# Binder variants against serine acetyltransferase

The target is serine acetyltransferase from Azospirillum.

Target sequence: MQDAPRYTYRQTVAADAVRYGGGSGLGAVLKLLAGNRMFRVTFTLRSCQAANRMTGPLRKPLLTTCRLLHRWTQHSAAMDLPWETEVGPGLRILHGWGLVVNANARIGANVTLFHGVTLGQKDDLLPGGRVTHYPELGDGVWVGPHAVVIGVPIGDECIVAASTVVTKPMPRRTVVAGNPGKAVAEVTIPDIPHPAPVGDFAVTAAMAEPAAVPG

Starting binder: GLDIEREFSEEMLDLMYYNPETGQVVMRIDDGQPELAMAAIELLAALSPEEQAEFRRQLREYEARKAS

Every structure and binding outcome here is computed; none is measured.

## The central loop and the interface helix

Is the binder improved by p.Ile29Leu? It appears not; predicted binding is about the same, and the starting design stays as the baseline. In the binder's central loop, Ile29 touches target Trp142, Ile159 and Ile189. Leucine keeps the first two but loses Ile189. Binder Met27 also loses a backbone hydrogen bond to target Thr188, while binder Ile41 gains contact with target Val175, so the changes may offset each other.

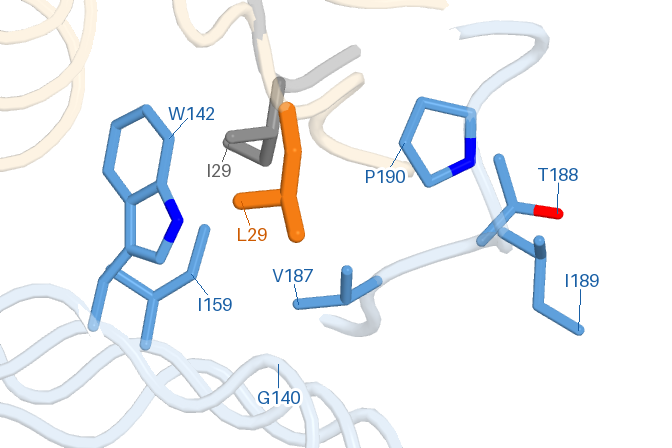
The p.Ile29Leu replacement near target Trp142, Ile159 and Ile189, with the old side chain gray, the new one orange and target residues blue. Dashes in these pictures mark polar contacts in a single prediction; the description keeps to bonds found in a majority of the models.

Following p.Ala37Leu and p.Glu42Asn, how does the binder compare with the baseline? It is predicted to bind better, and both helix replacements carry forward. Leu37 reaches target Trp142, where alanine has no lasting contact. Asn42 hydrogen-bonds to the backbone of target Ala162, which glutamate only rests against, and binder Asn19 gains a hydrogen bond to target Glu186. Added nonpolar contact and a well-placed amide could both help, but their contributions cannot be separated.

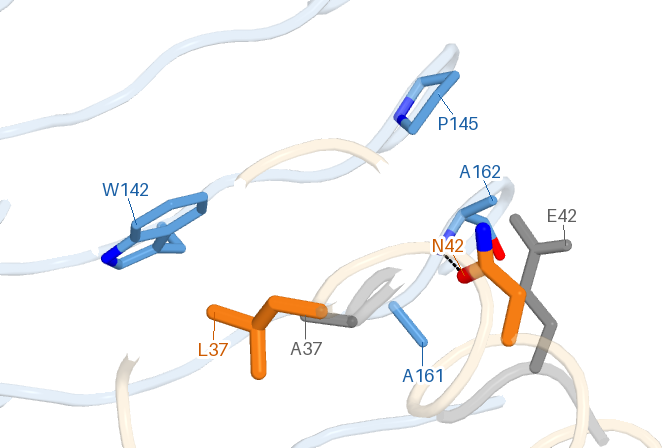
The p.Ala37Leu and p.Glu42Asn replacements with target Trp142, Pro145, Ala161 and Ala162.

Is the p.Pro34Tyr variant going to bind worse? Yes, far worse by prediction. In the binder's helix, Pro34 nestles against target Arg92, Leu94 and Trp142. The variant cannot be placed reliably on the target, so its contacts are unknown. A plausible reading is that a site suited to proline's compact ring has no room for tyrosine.

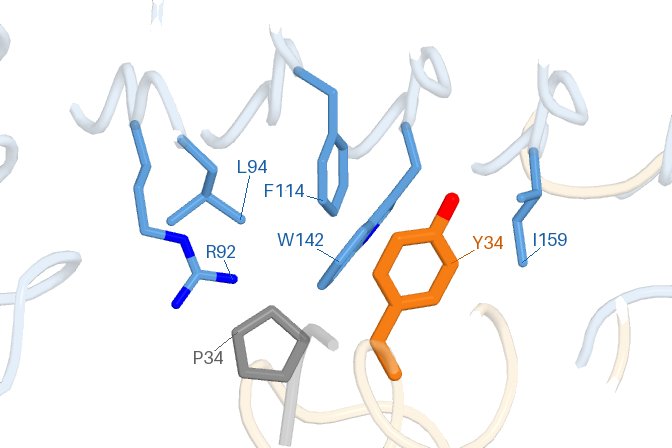
The p.Pro34Tyr variant laid onto the baseline's pose, near target Arg92, Leu94 and Trp142.

Is the binder improved by p.Ile41Val? It appears so; the predicted gain is large, and this becomes the baseline. Helix residue Val41 keeps isoleucine's contacts with target Ile159 and Ala161 but no longer reaches Val175. The contacts alone do not explain the gain, though a side chain one carbon smaller may let the helix settle more comfortably.

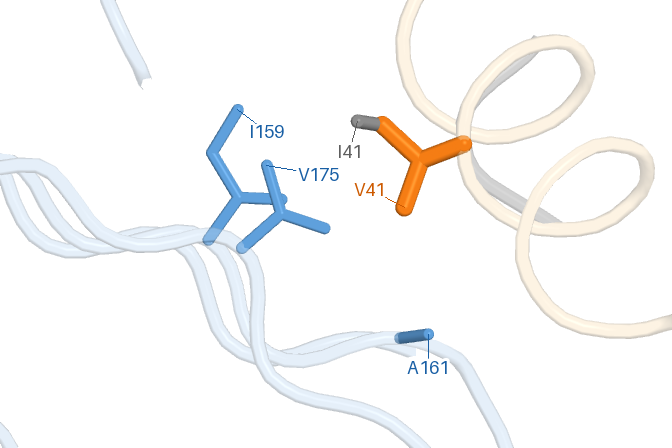
The p.Ile41Val replacement beside target Ile159, Ala161 and Val175.

## The pairing strand and its neighbors

Following p.Val25Ala and p.Ile29Leu, how does binding compare? It is predicted to be comparable, so the baseline stands. Binder residue 25 pairs with target Glu186 through its backbone, which alanine can also do. Leu29 trades target Pro190 for Ile159 and Ile189 and adds a backbone hydrogen bond to Thr188, while binder Met27 loses target Val175. The rearrangement brings no evident net benefit.

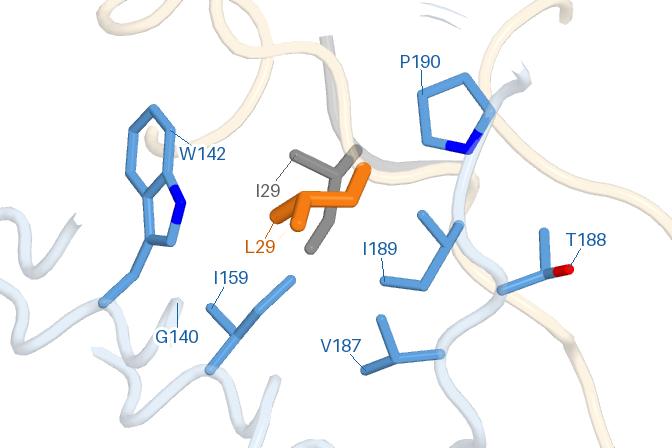
The p.Ile29Leu replacement among target Trp142, Ile159, Thr188, Ile189 and Pro190.

Is the variant with p.Val26Tyr and p.Val41Ile going to bind worse? Yes, it is expected to be far worse. On the binder's strand, Val26 lies along target Glu186, Val187 and Thr188, whereas tyrosine meets Thr188 and Pro190. Ile41 loses target Ala161, and binder Asn19 and Thr22 lose their hydrogen bonds to target Glu186. Restoring isoleucine undoes a favorable replacement, so tyrosine's share of the loss is uncertain.

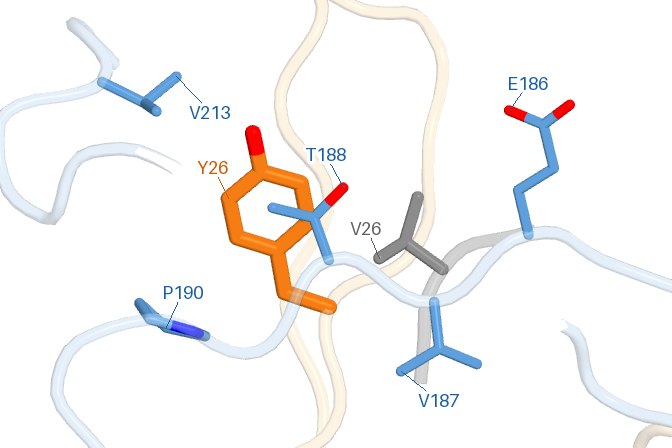
The p.Val26Tyr replacement alongside target Glu186, Val187, Thr188 and Pro190.

Is the binder improved by p.Arg6Glu with p.Val41Ala? It appears not; predicted binding worsens. Binder loop position 6 has no lasting target contact with either side chain. Ala41 only grazes target Ile159 and Ala161, suggesting that alanine is too small for the space valine fills, although an indirect effect of the charge reversal cannot be excluded.

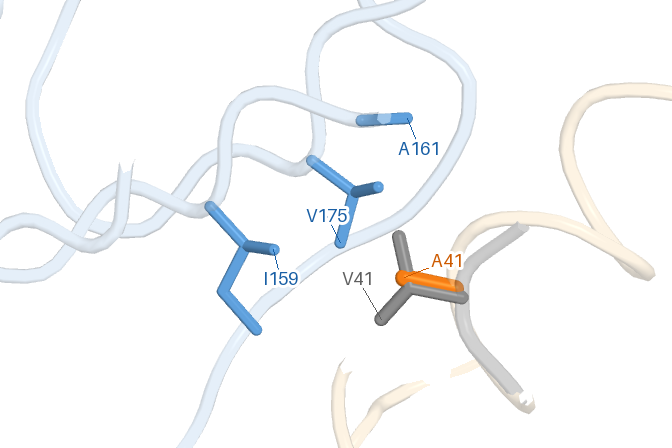
The p.Val41Ala replacement facing target Ile159, Ala161 and Val175.

Following p.Met27Phe and p.Leu44Tyr, how does the binder compare? Its modelled binding is better, and both replacements join the baseline. Phe27 retains the strand's backbone bonds to target Glu186 and Thr188 and its contact with Val175, and adds Ala185. On the helix, Leu44 only brushes target Ala185, while Tyr44 rests against Val184. The aromatic rings may cover this nonpolar stretch more fully, though neither can be credited alone.

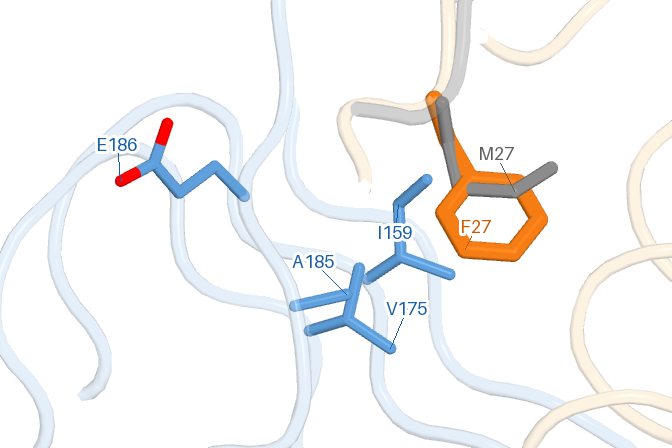
The p.Met27Phe replacement near target Val175, Ala185 and Glu186.

Is the variant with p.Phe27Val and p.Met38Leu going to bind worse? Yes, the predicted loss is large. Val27 preserves the backbone pairing but falls short of target Ala185. In the helix, Met38 spans target Phe114, Trp142, Gly144 and Pro145, while leucine keeps only Phe114 and Pro145. Binder Pro34 also loses target Arg92. Shorter, branched side chains seem to lack the reach for these sites.

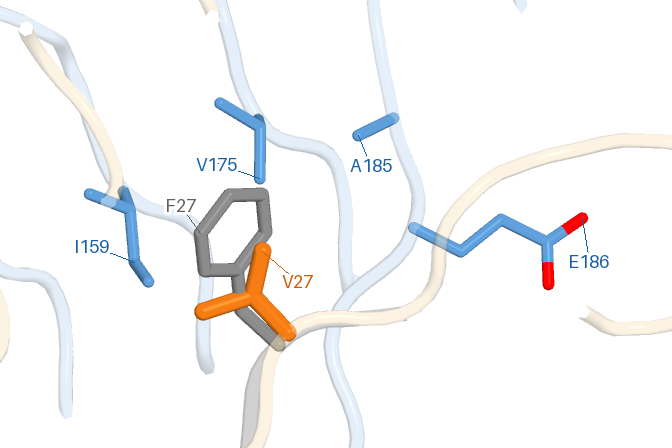
The p.Phe27Val replacement near target Ile159, Val175 and Ala185.

Is the binder improved by p.Ile29Leu with p.Val41Ala? It appears not; computed binding is far worse. Leu29 keeps isoleucine's contacts and adds target Ile159, but Ala41 loses target Ala161 and scarcely reaches Ile159. Because leucine makes little difference in earlier variants, and both Ala41 variants do worse, an underfilled site at position 41 is the likelier cause.

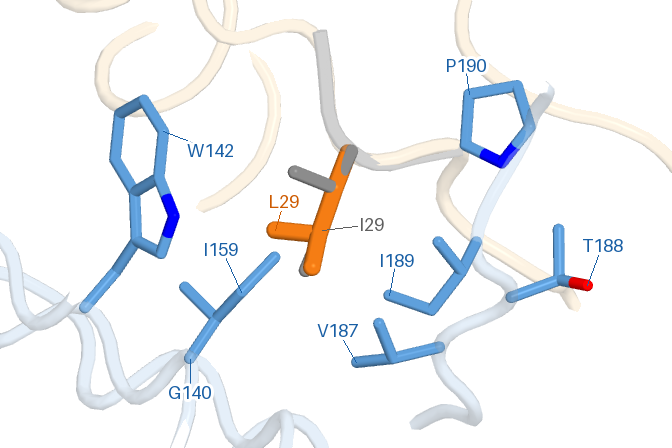
The p.Ile29Leu replacement with target Trp142, Ile159, Val187 and Ile189.

## The polar contacts flanking the strand

Following p.Thr22Trp, how does the binder compare with the baseline? It is predicted to bind worse. Thr22, in a binder loop, both touches target Glu186 and hydrogen-bonds to it. Tryptophan stays in contact but loses the bond, suggesting that bulk cannot substitute for a small hydroxyl group placed beside this acidic residue.

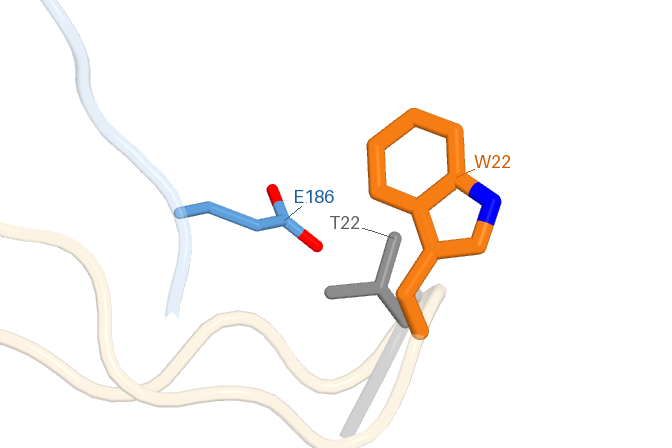
The p.Thr22Trp replacement beside target Glu186.

Is the variant with p.Phe27Leu and p.Ile29Gly going to bind worse? Yes, according to the prediction. Both positions keep their backbone hydrogen bonds, but Leu27 loses target Ala185, and Gly29, with no side chain, gives up target Trp142, Val187 and Ile189. Binder Tyr17 and Arg28 also lose target Thr188. Backbone pairing apparently needs nonpolar contact around it to work well.

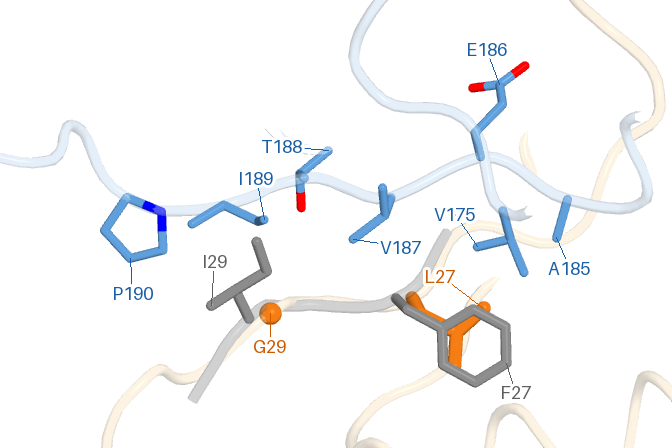
The p.Phe27Leu and p.Ile29Gly replacements with target Val175, Ala185, Val187 and Ile189.

Is the binder improved by p.Asp31Ser? It appears not; modelled binding weakens. Asp31, in the central loop, forms salt bridges with target Arg19 and Arg92. Serine retains the backbone hydrogen bond to Arg92 but, being neutral, loses the salt bridges. This points to negative charge as the useful feature here.

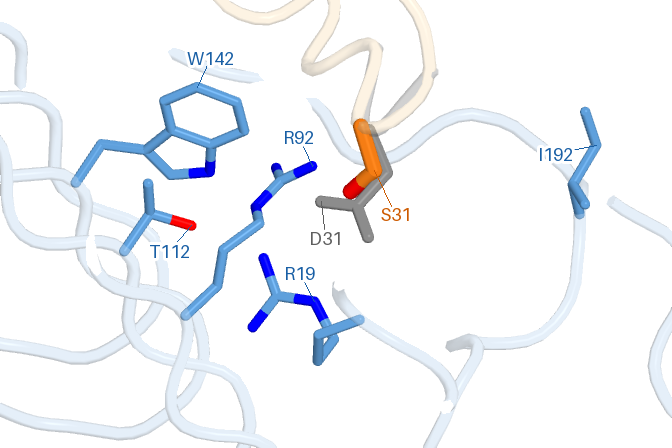
The p.Asp31Ser replacement near target Arg19 and Arg92.

Following p.Thr22Ile and p.Phe27Leu, how does binding compare? It is predicted to be far worse than the baseline. Ile22 is branched like threonine but has no hydroxyl to bond with target Glu186. Leu27 keeps its backbone pairing yet loses both target Val175 and Ala185. Binder Asn19 and Gln24 also let go of target Glu186, and binder Ile29 of target Ile189, so polar and nonpolar losses probably add up.

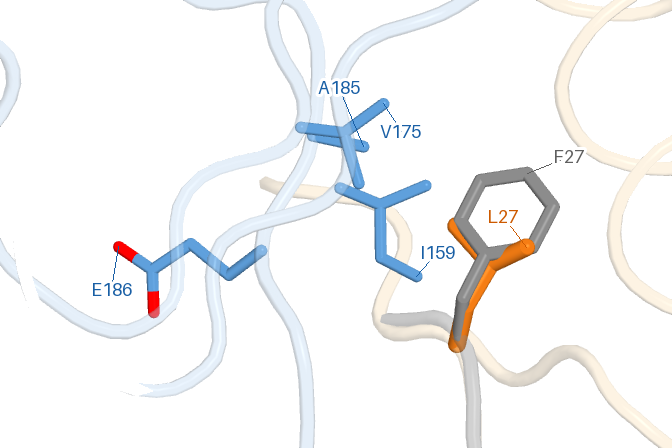
The p.Phe27Leu replacement near target Val175, Ala185 and Glu186.

Is the variant with p.Phe27Met and p.Asp31Gly going to bind worse? Yes, much worse by prediction. Met27 holds target Val175 but loses Ala185. Gly31 keeps the backbone bond to target Arg92 while forfeiting the salt bridges to Arg19 and Arg92, and it may also loosen the loop. Both changes echo earlier losses, though their shares here are unknown.

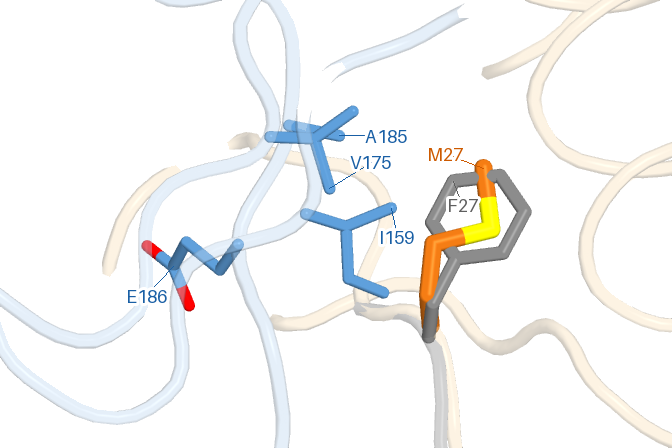
The p.Phe27Met replacement near target Ile159, Val175 and Ala185.

Is the binder improved by p.Asn19Tyr with p.Val25Trp? It appears not; predicted binding falls sharply. On the binder's first strand, Tyr19 hydrogen-bonds to target Thr188 instead of Glu186. Trp25 touches target Ala185 but loses its backbone bond to Glu186. Binder Thr22 also loses target Glu186, and binder Tyr17 loses target Thr188. A new bond from binder Tyr44 to the backbone of target Val184 does not compensate. The bulky pair seems to disrupt the network around Glu186.

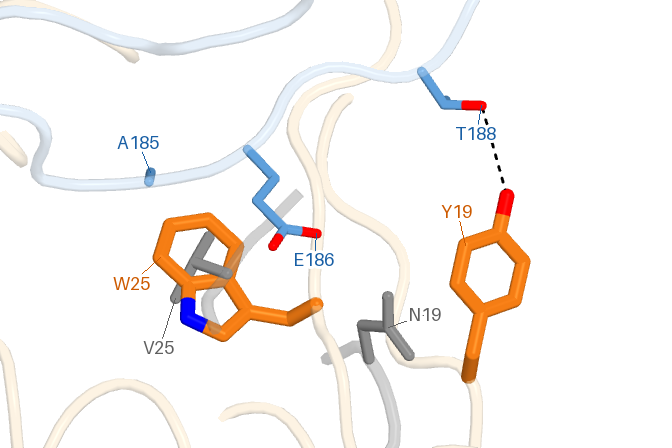
The p.Asn19Tyr and p.Val25Trp replacements with target Ala185, Glu186 and Thr188.

## The whole interface

The best design carries p.Met27Phe, p.Ala37Leu, p.Ile41Val, p.Glu42Asn and p.Leu44Tyr. It is predicted to bind far better than the start, and its interface is modelled with confidence.

Final binder: GLDIEREFSEEMLDLMYYNPETGQVVFRIDDGQPELLMAAVNLYAALSPEEQAEFRRQLREYEARKAS

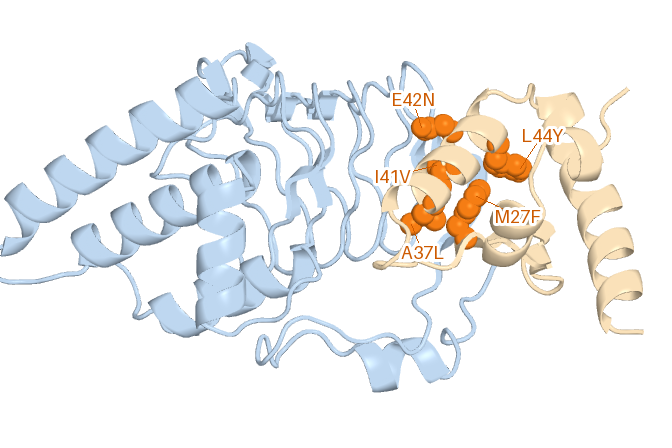
The final complex, with the target pale blue, the binder pale orange and side chains that differ from the start as orange spheres.

The predictions favor a binder whose backbone at positions 25, 27 and 29 pairs with target Glu186 and Thr188, supported by nonpolar side chains. Phenylalanine at 27 covers target Val175 and Ala185, and either isoleucine or leucine at 29 meets target Trp142. On the flanks, they favor small hydrogen-bonding residues, binder Asn19 and Thr22, beside target Glu186, and acidic Asp31 facing target Arg19 and Arg92.

Along the binder's helix, the favored pattern is compact Pro34, longer nonpolar Leu37 and Met38 around target Trp142, Asn42 bonded to the backbone of target Ala162, and Tyr44 against target Val184. The evidence for 19, 27, 37, 38, 42 and 44 comes only from paired replacements. The clearest single gain is Val41, which appears to fit target Ile159 and Ala161 better than either isoleucine or alanine.

The predictions argue against bulky rings at binder positions 22 and 34, and less certainly at 19, 25 and 26. They also disfavor removing the charge at 31 or shortening the reach of 27, 29 and 38.